Designing a minibinder against a Sutterellaceae single-strand binding protein

A surface that mixes aromatic rings, charged side chains and an open strand edge poses a chemical problem: a binder must cover the greasy parts while finding partners for the polar groups it takes away from water. The target here, a single-strand binding protein from Sutterellaceae, presented such a surface to a 94-residue minibinder. All structures and binding effects described here were computed, not measured.

Target sequence: MTNGNYEQIATKIVVFAEPSLNQITPTSGPNAGKETSVLNFKAFHPNYTRNDKGEFEQQDSDWFTVKMYGKKAENVARHLKEGMVLEVRGSVTDKTFTGRDGQEHSVKEINASAIALSLEQNGIKSLQFERENKQKDKSEQKSEQPRRKSRASTAVR

Starting binder sequence: QPPSVTVTVEQEEEGGIQILNITVENKKGEKLKFKPFFRGKPLTEKDAEELAKILIKVWDEKIEKQNATMEEAFFILRFHIYSFLEKKGIDFGQ

In silico complex, binder last:
């Protein structure tokens, strides 16, 4: 068995607790001495089966601590909410800790290289996305309708 | 208005482990079953009733009103079950 430092995971997760974004200064690695953002949040993957009547039954969930570093973590942190369903990919290691009940618990830590929003989830009411537009030509009118701002000024400042 | 689902919460204990048997049944007779485990004291009857009320409210607001699939209902309800238990001092993972 590998020592787990390079084990990879790709899984669906649900954000369970409010994410945190903190600043650290690593002591080693490519960012040593540089202040770096760290995103950290608790999440789980809900396992389930269907019984012989076709009814959905829960299985034990896998619990994760998800971390992401740097500028991409800053971008992701602005959008995360409790209850969001995400697709996550990264390296995974097992961690243990002592819980409030005094018992040893096991959780997997994901060092995420990518986090994506699962668009099929019902919780998305609307999605605003700034994107590049193709160069305008004379046949396209929708996105080029006059805006109130363009009426008021030229080179406004 | 009568709720659009019936929620039952039953507790049992096995070897020091508390087991909640939670069933959510909609008007079509479709069932979602949850069986969270934890160590410690069982939920009080008041806490179990509170959980059931929370799940009914979540169903009406997030599942029924939004026409969620039964699979999405699992994700939503499981989030709220875990959240409730955490408020009662029960750890799940880290």
């Amino acid at each position: 068995m590998t020592n787990g430092n390079y084990e990879q995971i790709a899984t669906k997760i649900v954000v369970f607790a409010e994410p945190s974004l903190n600043q650290i200064t690593p002591t080693s690695g490519p960012n040593a001495g540089k202040e770096t953002s760290v995103l950290n949040f608790k999440a789980f993957h809900p396992n389930y089966t269907r019984n012989d009547k076709g009814e959905f039954e829960q299985q034990d969930s896998d619990w994760f601590t998800v971390k992401m570093y740097g500028k991409k973590a800053e971008n992701v942190a602005r959008h995360l909410k409790e209850g969001m369903v995400l697709e996550v990919r990264g390296s995974v290691t097992d961690k243990t800790f002592t819980g409030r009940d005094g018992q040893e618990h096991s959780v997997k830590e994901i060092n995420a290289s990518a986090i994506a929003l699962s668009l099929e989830q019902n919780g998305i009411k609307s999605l605003q996305f700034e994107r590049e537009n193709k160069q305008k030509d004379k046949s396209e009118q929708k996105s080029e309708q006059p805006r109130r701002k363009s009426r008021a000024s030229t080179a406004v400042r | 208005q009568p709720p659009s689902v019936t929620v039952t919460v039953e507790q049992e204990e096995e070897g020091g482990i508390q087991i909640l048997n939670i069933t959510v049944e909609n008007k079509k007779g479709e069932k979602l079953k949850f069986k969270p485990f934890f160590r410690g004291k069982p939920l009080t009857e008041k806490d179990a009733e509170e959980l059931a009320k929370i799940l009914i409210k979540v169903w009406d607001e997030k599942i029924e009103k939004q026409n969620a699939t039964m699979e999405e209902a699992f994700f939503i309800l499981r989030f709220h079950i875990y959240s409730f238990l955490e408020k009662k001092g029960i750890d799940f993972g880290q």

In the starting model, the binder's third strand ran along target residues Glu55 to Gln58. Its second helix lay across the target's Phe16, Phe44, Pro46, Tyr48 and Trp63, and its tail reached the target's Lys42 and Arg100. Each mutant was made from, and compared with, the best design so far.

The first mutant changed binder Lys31 to Phe in the third strand, where the lysine had rested against target Glu55. The calculation favored it, and it was carried forward. Phe31 kept that contact and added a backbone hydrogen bond to target Phe56, while binder Asp91 stopped packing against target Arg100. Because the new bond joined main-chain atoms, any help from the ring was probably indirect.

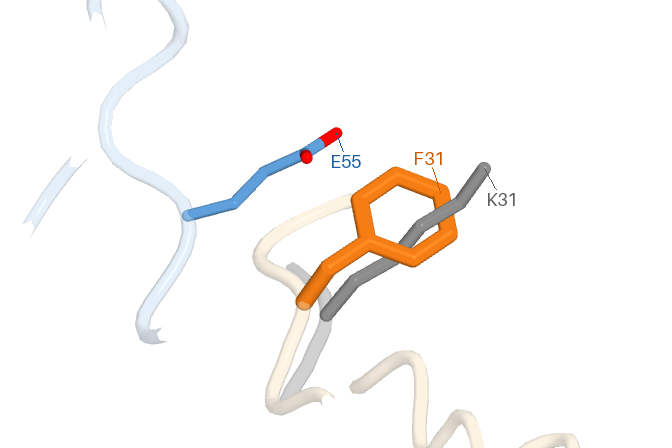
Binder Lys31 (gray) to Phe (orange), beside target Glu55 (blue). Here and below, any dashes link polar atoms that lie close in one sampled model; the text goes by what most predictions agree on, which may be fewer bonds.

Next came binder Glu72 to Asn in the second helix, with Phe92 to Pro in the tail. Glu72 had hydrogen-bonded to target Asn122, while Phe92 had touched target Phe16 and Trp63 and bonded through its backbone to Lys42. The pair was predicted to stabilize the complex, and both were kept. Asn72 held Asn122 and also reached the backbone of target Glu120. Pro92 touched the same two rings, its backbone bond switching to Trp63, and binder Asp91 gained a salt bridge to Lys42. Removing a negative charge near Glu120 or stiffening the tail could each have helped.

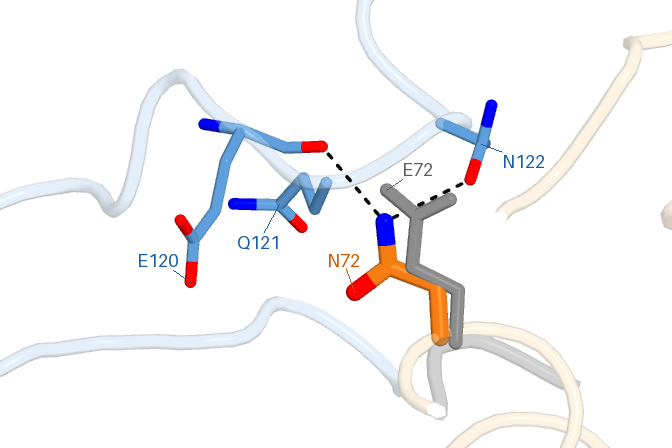
Glu72 to Asn, with target Glu120, Gln121 and Asn122.

Binder Glu71 to Asn altered a helix residue that had leaned on target Tyr48 and hydrogen-bonded to it. This mutant was a far poorer predicted binder and could not be placed reliably on the target. Perhaps the shorter, neutral amide could not replace a carboxylate reaching the tyrosine.

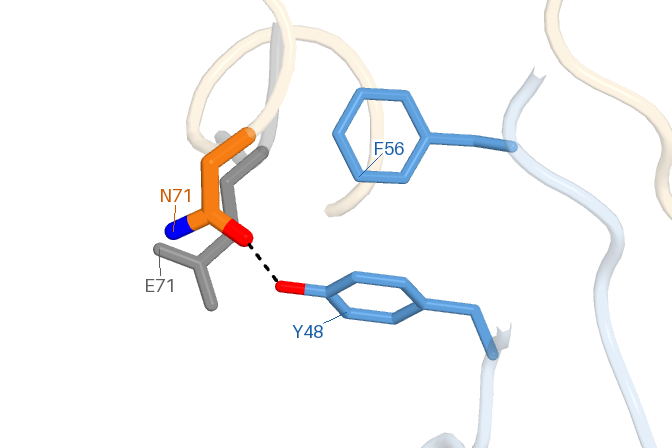
Glu71 to Asn, with target Tyr48 and Phe56.

Another mutant combined binder Phe34 to Gln with Tyr82 to Leu. On the strand, Phe34 had contacted target Gln58; on the helix, Tyr82 had nestled among target Phe16, Phe44 and Trp63 and hydrogen-bonded to Ser61. The combination was disfavored. Gln34 only grazed Gln58, Leu82 kept the aromatic neighbors but lost Ser61, and binder Arg78 lost two bonds to the target backbone. Either substitution could have been responsible.

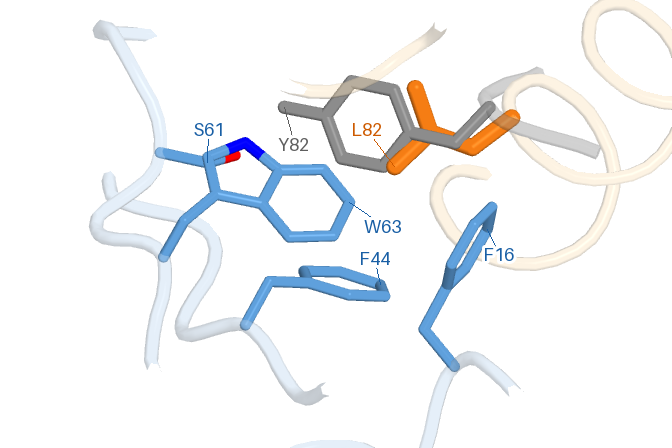
Tyr82 to Leu, with target Phe16, Phe44, Ser61 and Trp63.

Binder Glu71 to Phe put an aromatic ring in place of the acid that met target Tyr48. It was predicted to destabilize the complex greatly, and no dependable bound arrangement emerged. With both a small amide and a large ring faring badly, the position seemed to need glutamate's combination of reach, charge and hydrogen bonding.

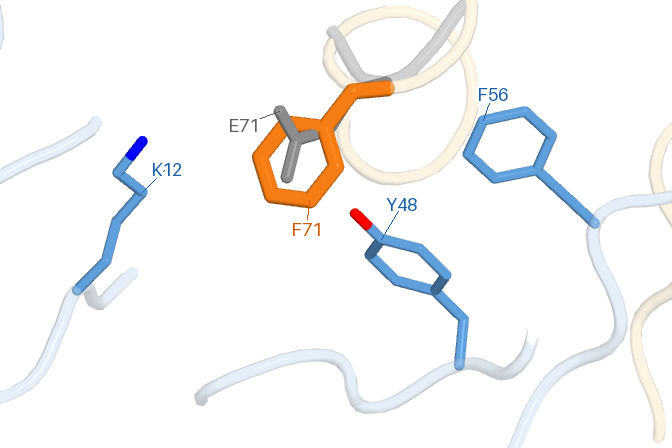
Glu71 to Phe, overlaid on the earlier design's pose, with target Lys12, Tyr48 and Phe56.

In a binder loop, Gln66 to Thr replaced a residue whose backbone had hydrogen-bonded to target Asn122. Predicted binding was essentially unchanged, so Gln66 stayed. Threonine added packing and another hydrogen bond to Asn122, while binder Gln94 lost touch with target His105. Extra local contacts did not amount to a net gain.

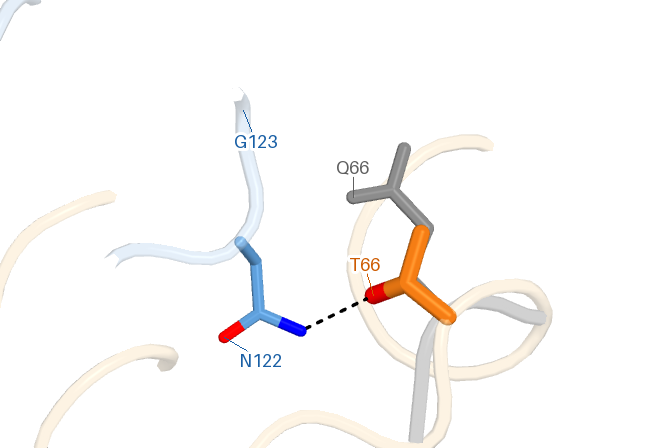
Gln66 to Thr, with target Asn122 and Gly123.

Binder Tyr82 to Met changed only the residue lying among target Phe16, Phe44, Ser61 and Trp63. The calculation strongly disfavored it. Methionine reached Phe16 and Trp63 but neither Phe44 nor Ser61, and binder Phe74 and Arg78 also lost contacts. A flexible hydrophobic chain apparently could not stand in for a broad ring tipped with a hydroxyl.

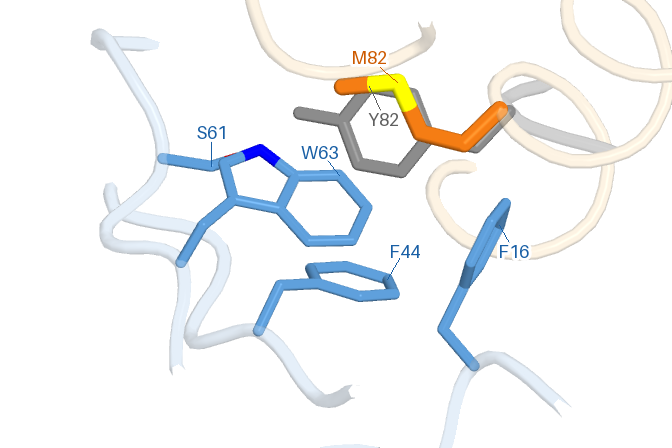
Tyr82 to Met, with target Phe16, Phe44, Ser61 and Trp63.

Binder Lys33 to Gln was then paired with Asp91 to Leu. Lys33 had formed a salt bridge with target Glu55, touched Glu57 and paired its backbone with Phe56 and Gln58; Asp91 had bridged to target Lys42. The result was a much poorer predicted binder, with no trustworthy placement on the target. Removing both salt bridges was a plausible cause, though their shares could not be separated.

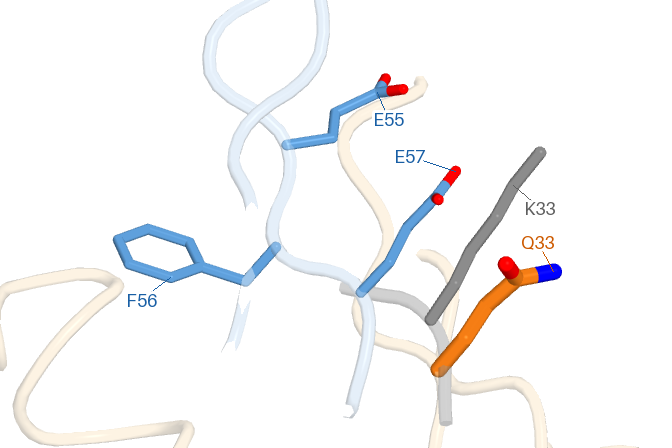
Lys33 to Gln, with target Glu55, Phe56 and Glu57.

The following mutant returned binder Phe31 to Lys and changed Lys35 to Arg, just past the strand. Phe31 had contacted target Glu55 and Phe56, and the backbone of Lys35 had bonded to target Gln58. Together they were predicted to stabilize the complex greatly, giving a new best design so far. Both positions kept their contacts, so the backbone bond to Phe56 did not require phenylalanine, and binder Arg78 lost its bond to target Asn47. The contacts did not explain the gain.

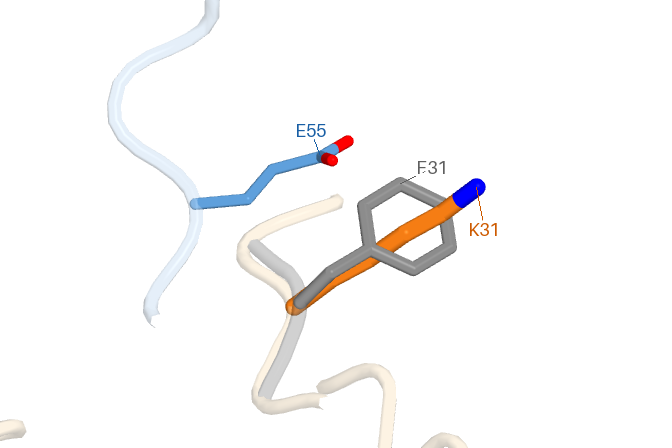
Phe31 to Lys, with target Glu55.

Binder Gln66 to Ser came with Met70 to Trp. Gln66 had lain against target Asn122, and Met70, on the helix, against target Phe56. This mutant was heavily disfavored. Ser66 scarcely reached Asn122, and although Trp70 still met Phe56, the binder's strand lost contacts with Phe56 and Gln58, and its Glu71 sat near the like-charged target Glu120. The bulky indole may have shifted the helix, or serine may have loosened the loop.

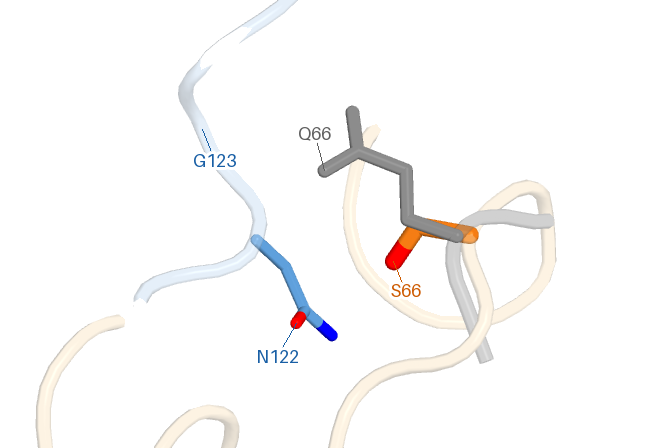
Gln66 to Ser, with target Asn122 and Gly123.

In the tail, binder Asp91 to Tyr replaced the salt-bridge partner of target Lys42. The calculation showed no real preference, and Asp91 was retained. Tyr91 settled against target Arg100, while the backbone of binder Pro92 bonded to Lys42. These contacts may have offset the lost salt bridge.

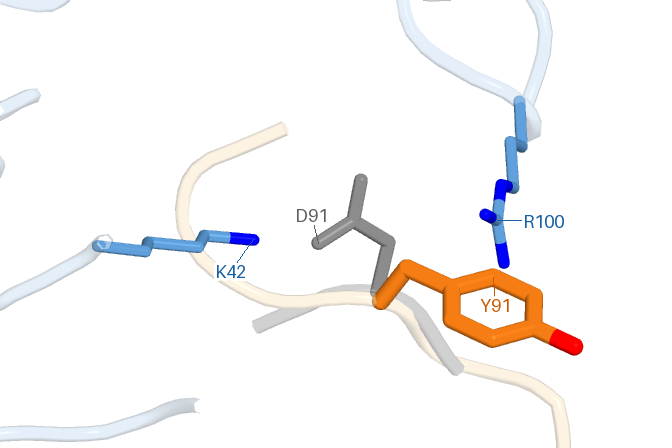
Asp91 to Tyr, with target Lys42 and Arg100.

Binder Arg35 to Lys was combined with Gln66 to Glu. The old residues had made backbone hydrogen bonds to target Gln58 and Asn122, respectively. The mutant was a poorer predicted binder. Lys35 kept its bond, but Glu66 traded Asn122 for a salt bridge with target Lys125, and binder Phe34 came away from Gln58. The cost could have come from losing arginine, redirecting the loop, or both.

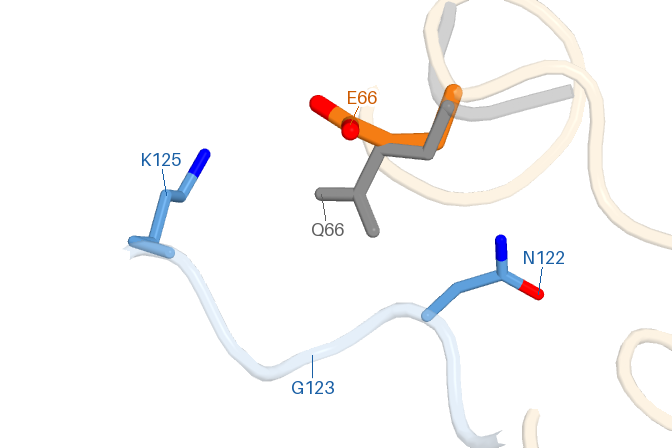
Gln66 to Glu, with target Asn122, Gly123 and Lys125.

On the helix, binder Arg78 to Leu replaced a side chain that had touched target Phe44, Pro46 and Gln58 and hydrogen-bonded to Ser61 and the Gln59 backbone. The substitution was predicted to stabilize the complex and was carried forward. Leu78 kept only Phe44 and Pro46, while binder Tyr82 gained a hydrogen bond to Gln58. Leucine probably covered this nonpolar patch without the cost of stripping water from a charge.

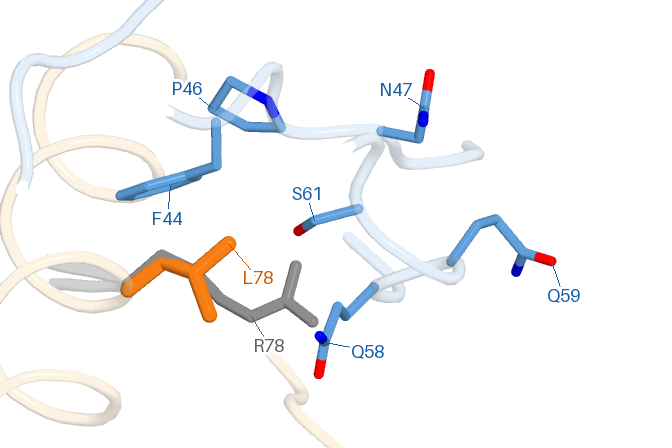
Arg78 to Leu, with target Phe44, Pro46, Gln58, Gln59 and Ser61.

Binder Tyr82 to Lys and Ser83 to Trp changed neighboring helix positions. Tyr82 had sat in the target's aromatic cluster, bonded to Gln58 and Ser61, whereas Ser83 had only brushed target Phe16. The calculation disfavored the pair. Lys82 kept the three rings and the Ser61 bond but lost Gln58. Trp83 lay against target Phe16 and Ala17 and bonded to the Phe16 backbone, and binder Asp91 lost its salt bridge. Placing a charge among rings may have been costly, but the tryptophan's own effect remained unknown.

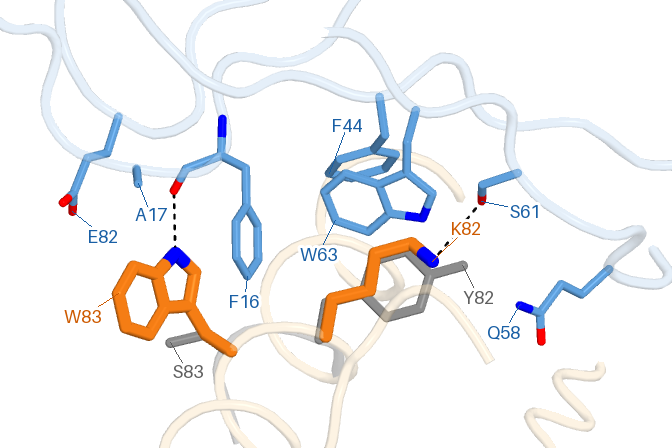
Tyr82 to Lys and Ser83 to Trp, with target Phe16, Ala17, Phe44, Gln58, Ser61 and Trp63.

Binder Phe34 to Val was made together with Phe74 to Tyr. Phe34 had touched target Gln58, and Phe74 had projected from the helix among target Pro46, Asn47, Tyr48, Phe56 and Gln58. These substitutions were predicted to destabilize the complex. Val34 hardly met Gln58, Tyr74 kept only a glancing contact with Phe56, and binder Lys31 and Leu32 lost their hold on the target strand. The added hydroxyl may have fitted poorly, or valine may have given the strand too little support.

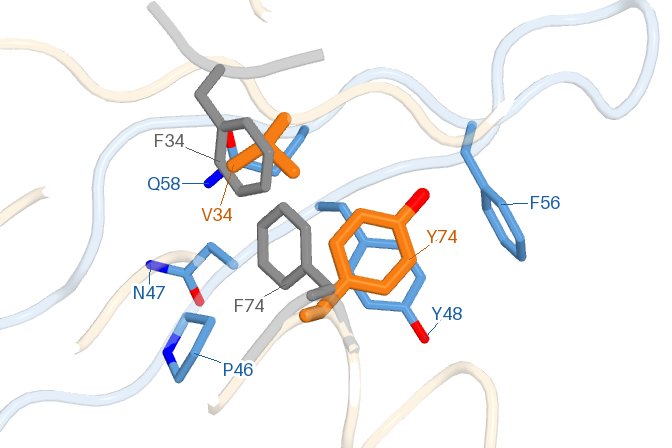
Phe74 to Tyr and Phe34 to Val, with target Pro46, Asn47, Tyr48, Phe56 and Gln58.

The best design overall carried Lys35 to Arg, Glu72 to Asn, Arg78 to Leu and Phe92 to Pro. It was a far better predicted binder than the start, and its interface was modelled with confidence.

Final binder sequence: QPPSVTVTVEQEEEGGIQILNITVENKKGEKLKFRPFFRGKPLTEKDAEELAKILIKVWDEKIEKQNATMENAFFILLFHIYSFLEKKGIDPGQ

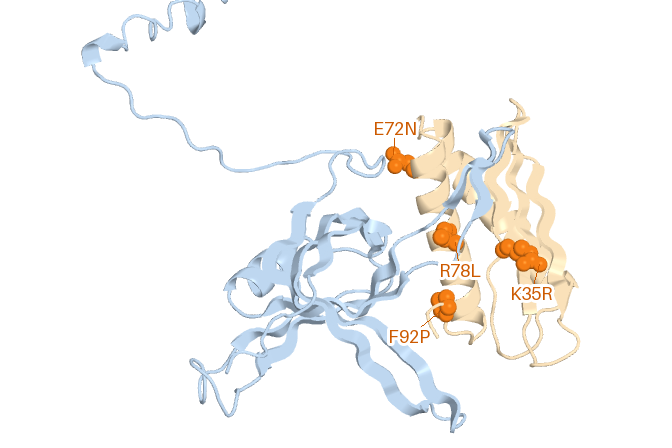
The final complex, with the target pale blue, the binder pale orange and side chains that differ from the start as orange spheres.

Against this target, the predictions favored a largely hydrophobic helix face beside a paired strand. On the helix, binder Phe74, Phe75, Leu78 and Phe79 covered the surface around target Val14, Phe16, Phe44 and Pro46, with leucine preferred to arginine at 78. The clearest needs were a glutamate at binder position 71, facing target Tyr48, and a tyrosine at 82, joining the aromatic cluster while bonding to target Gln58 and Ser61. Binder residues 31 to 35 made backbone bonds to target Phe56 and Gln58, with Lys33 supplying a positive charge for Glu55. Arg35, Asn72 and Pro92 belonged to the favored binder, though each arrived alongside another substitution.

The predictions argued against replacing binder Glu71 or Tyr82, and against combinations that shrank Phe34, removed both salt bridges or drew residue 66 away from target Asn122. They did not reliably reward added contacts, and seemed to favor side chains that matched their surroundings while leaving the strand and helix seated.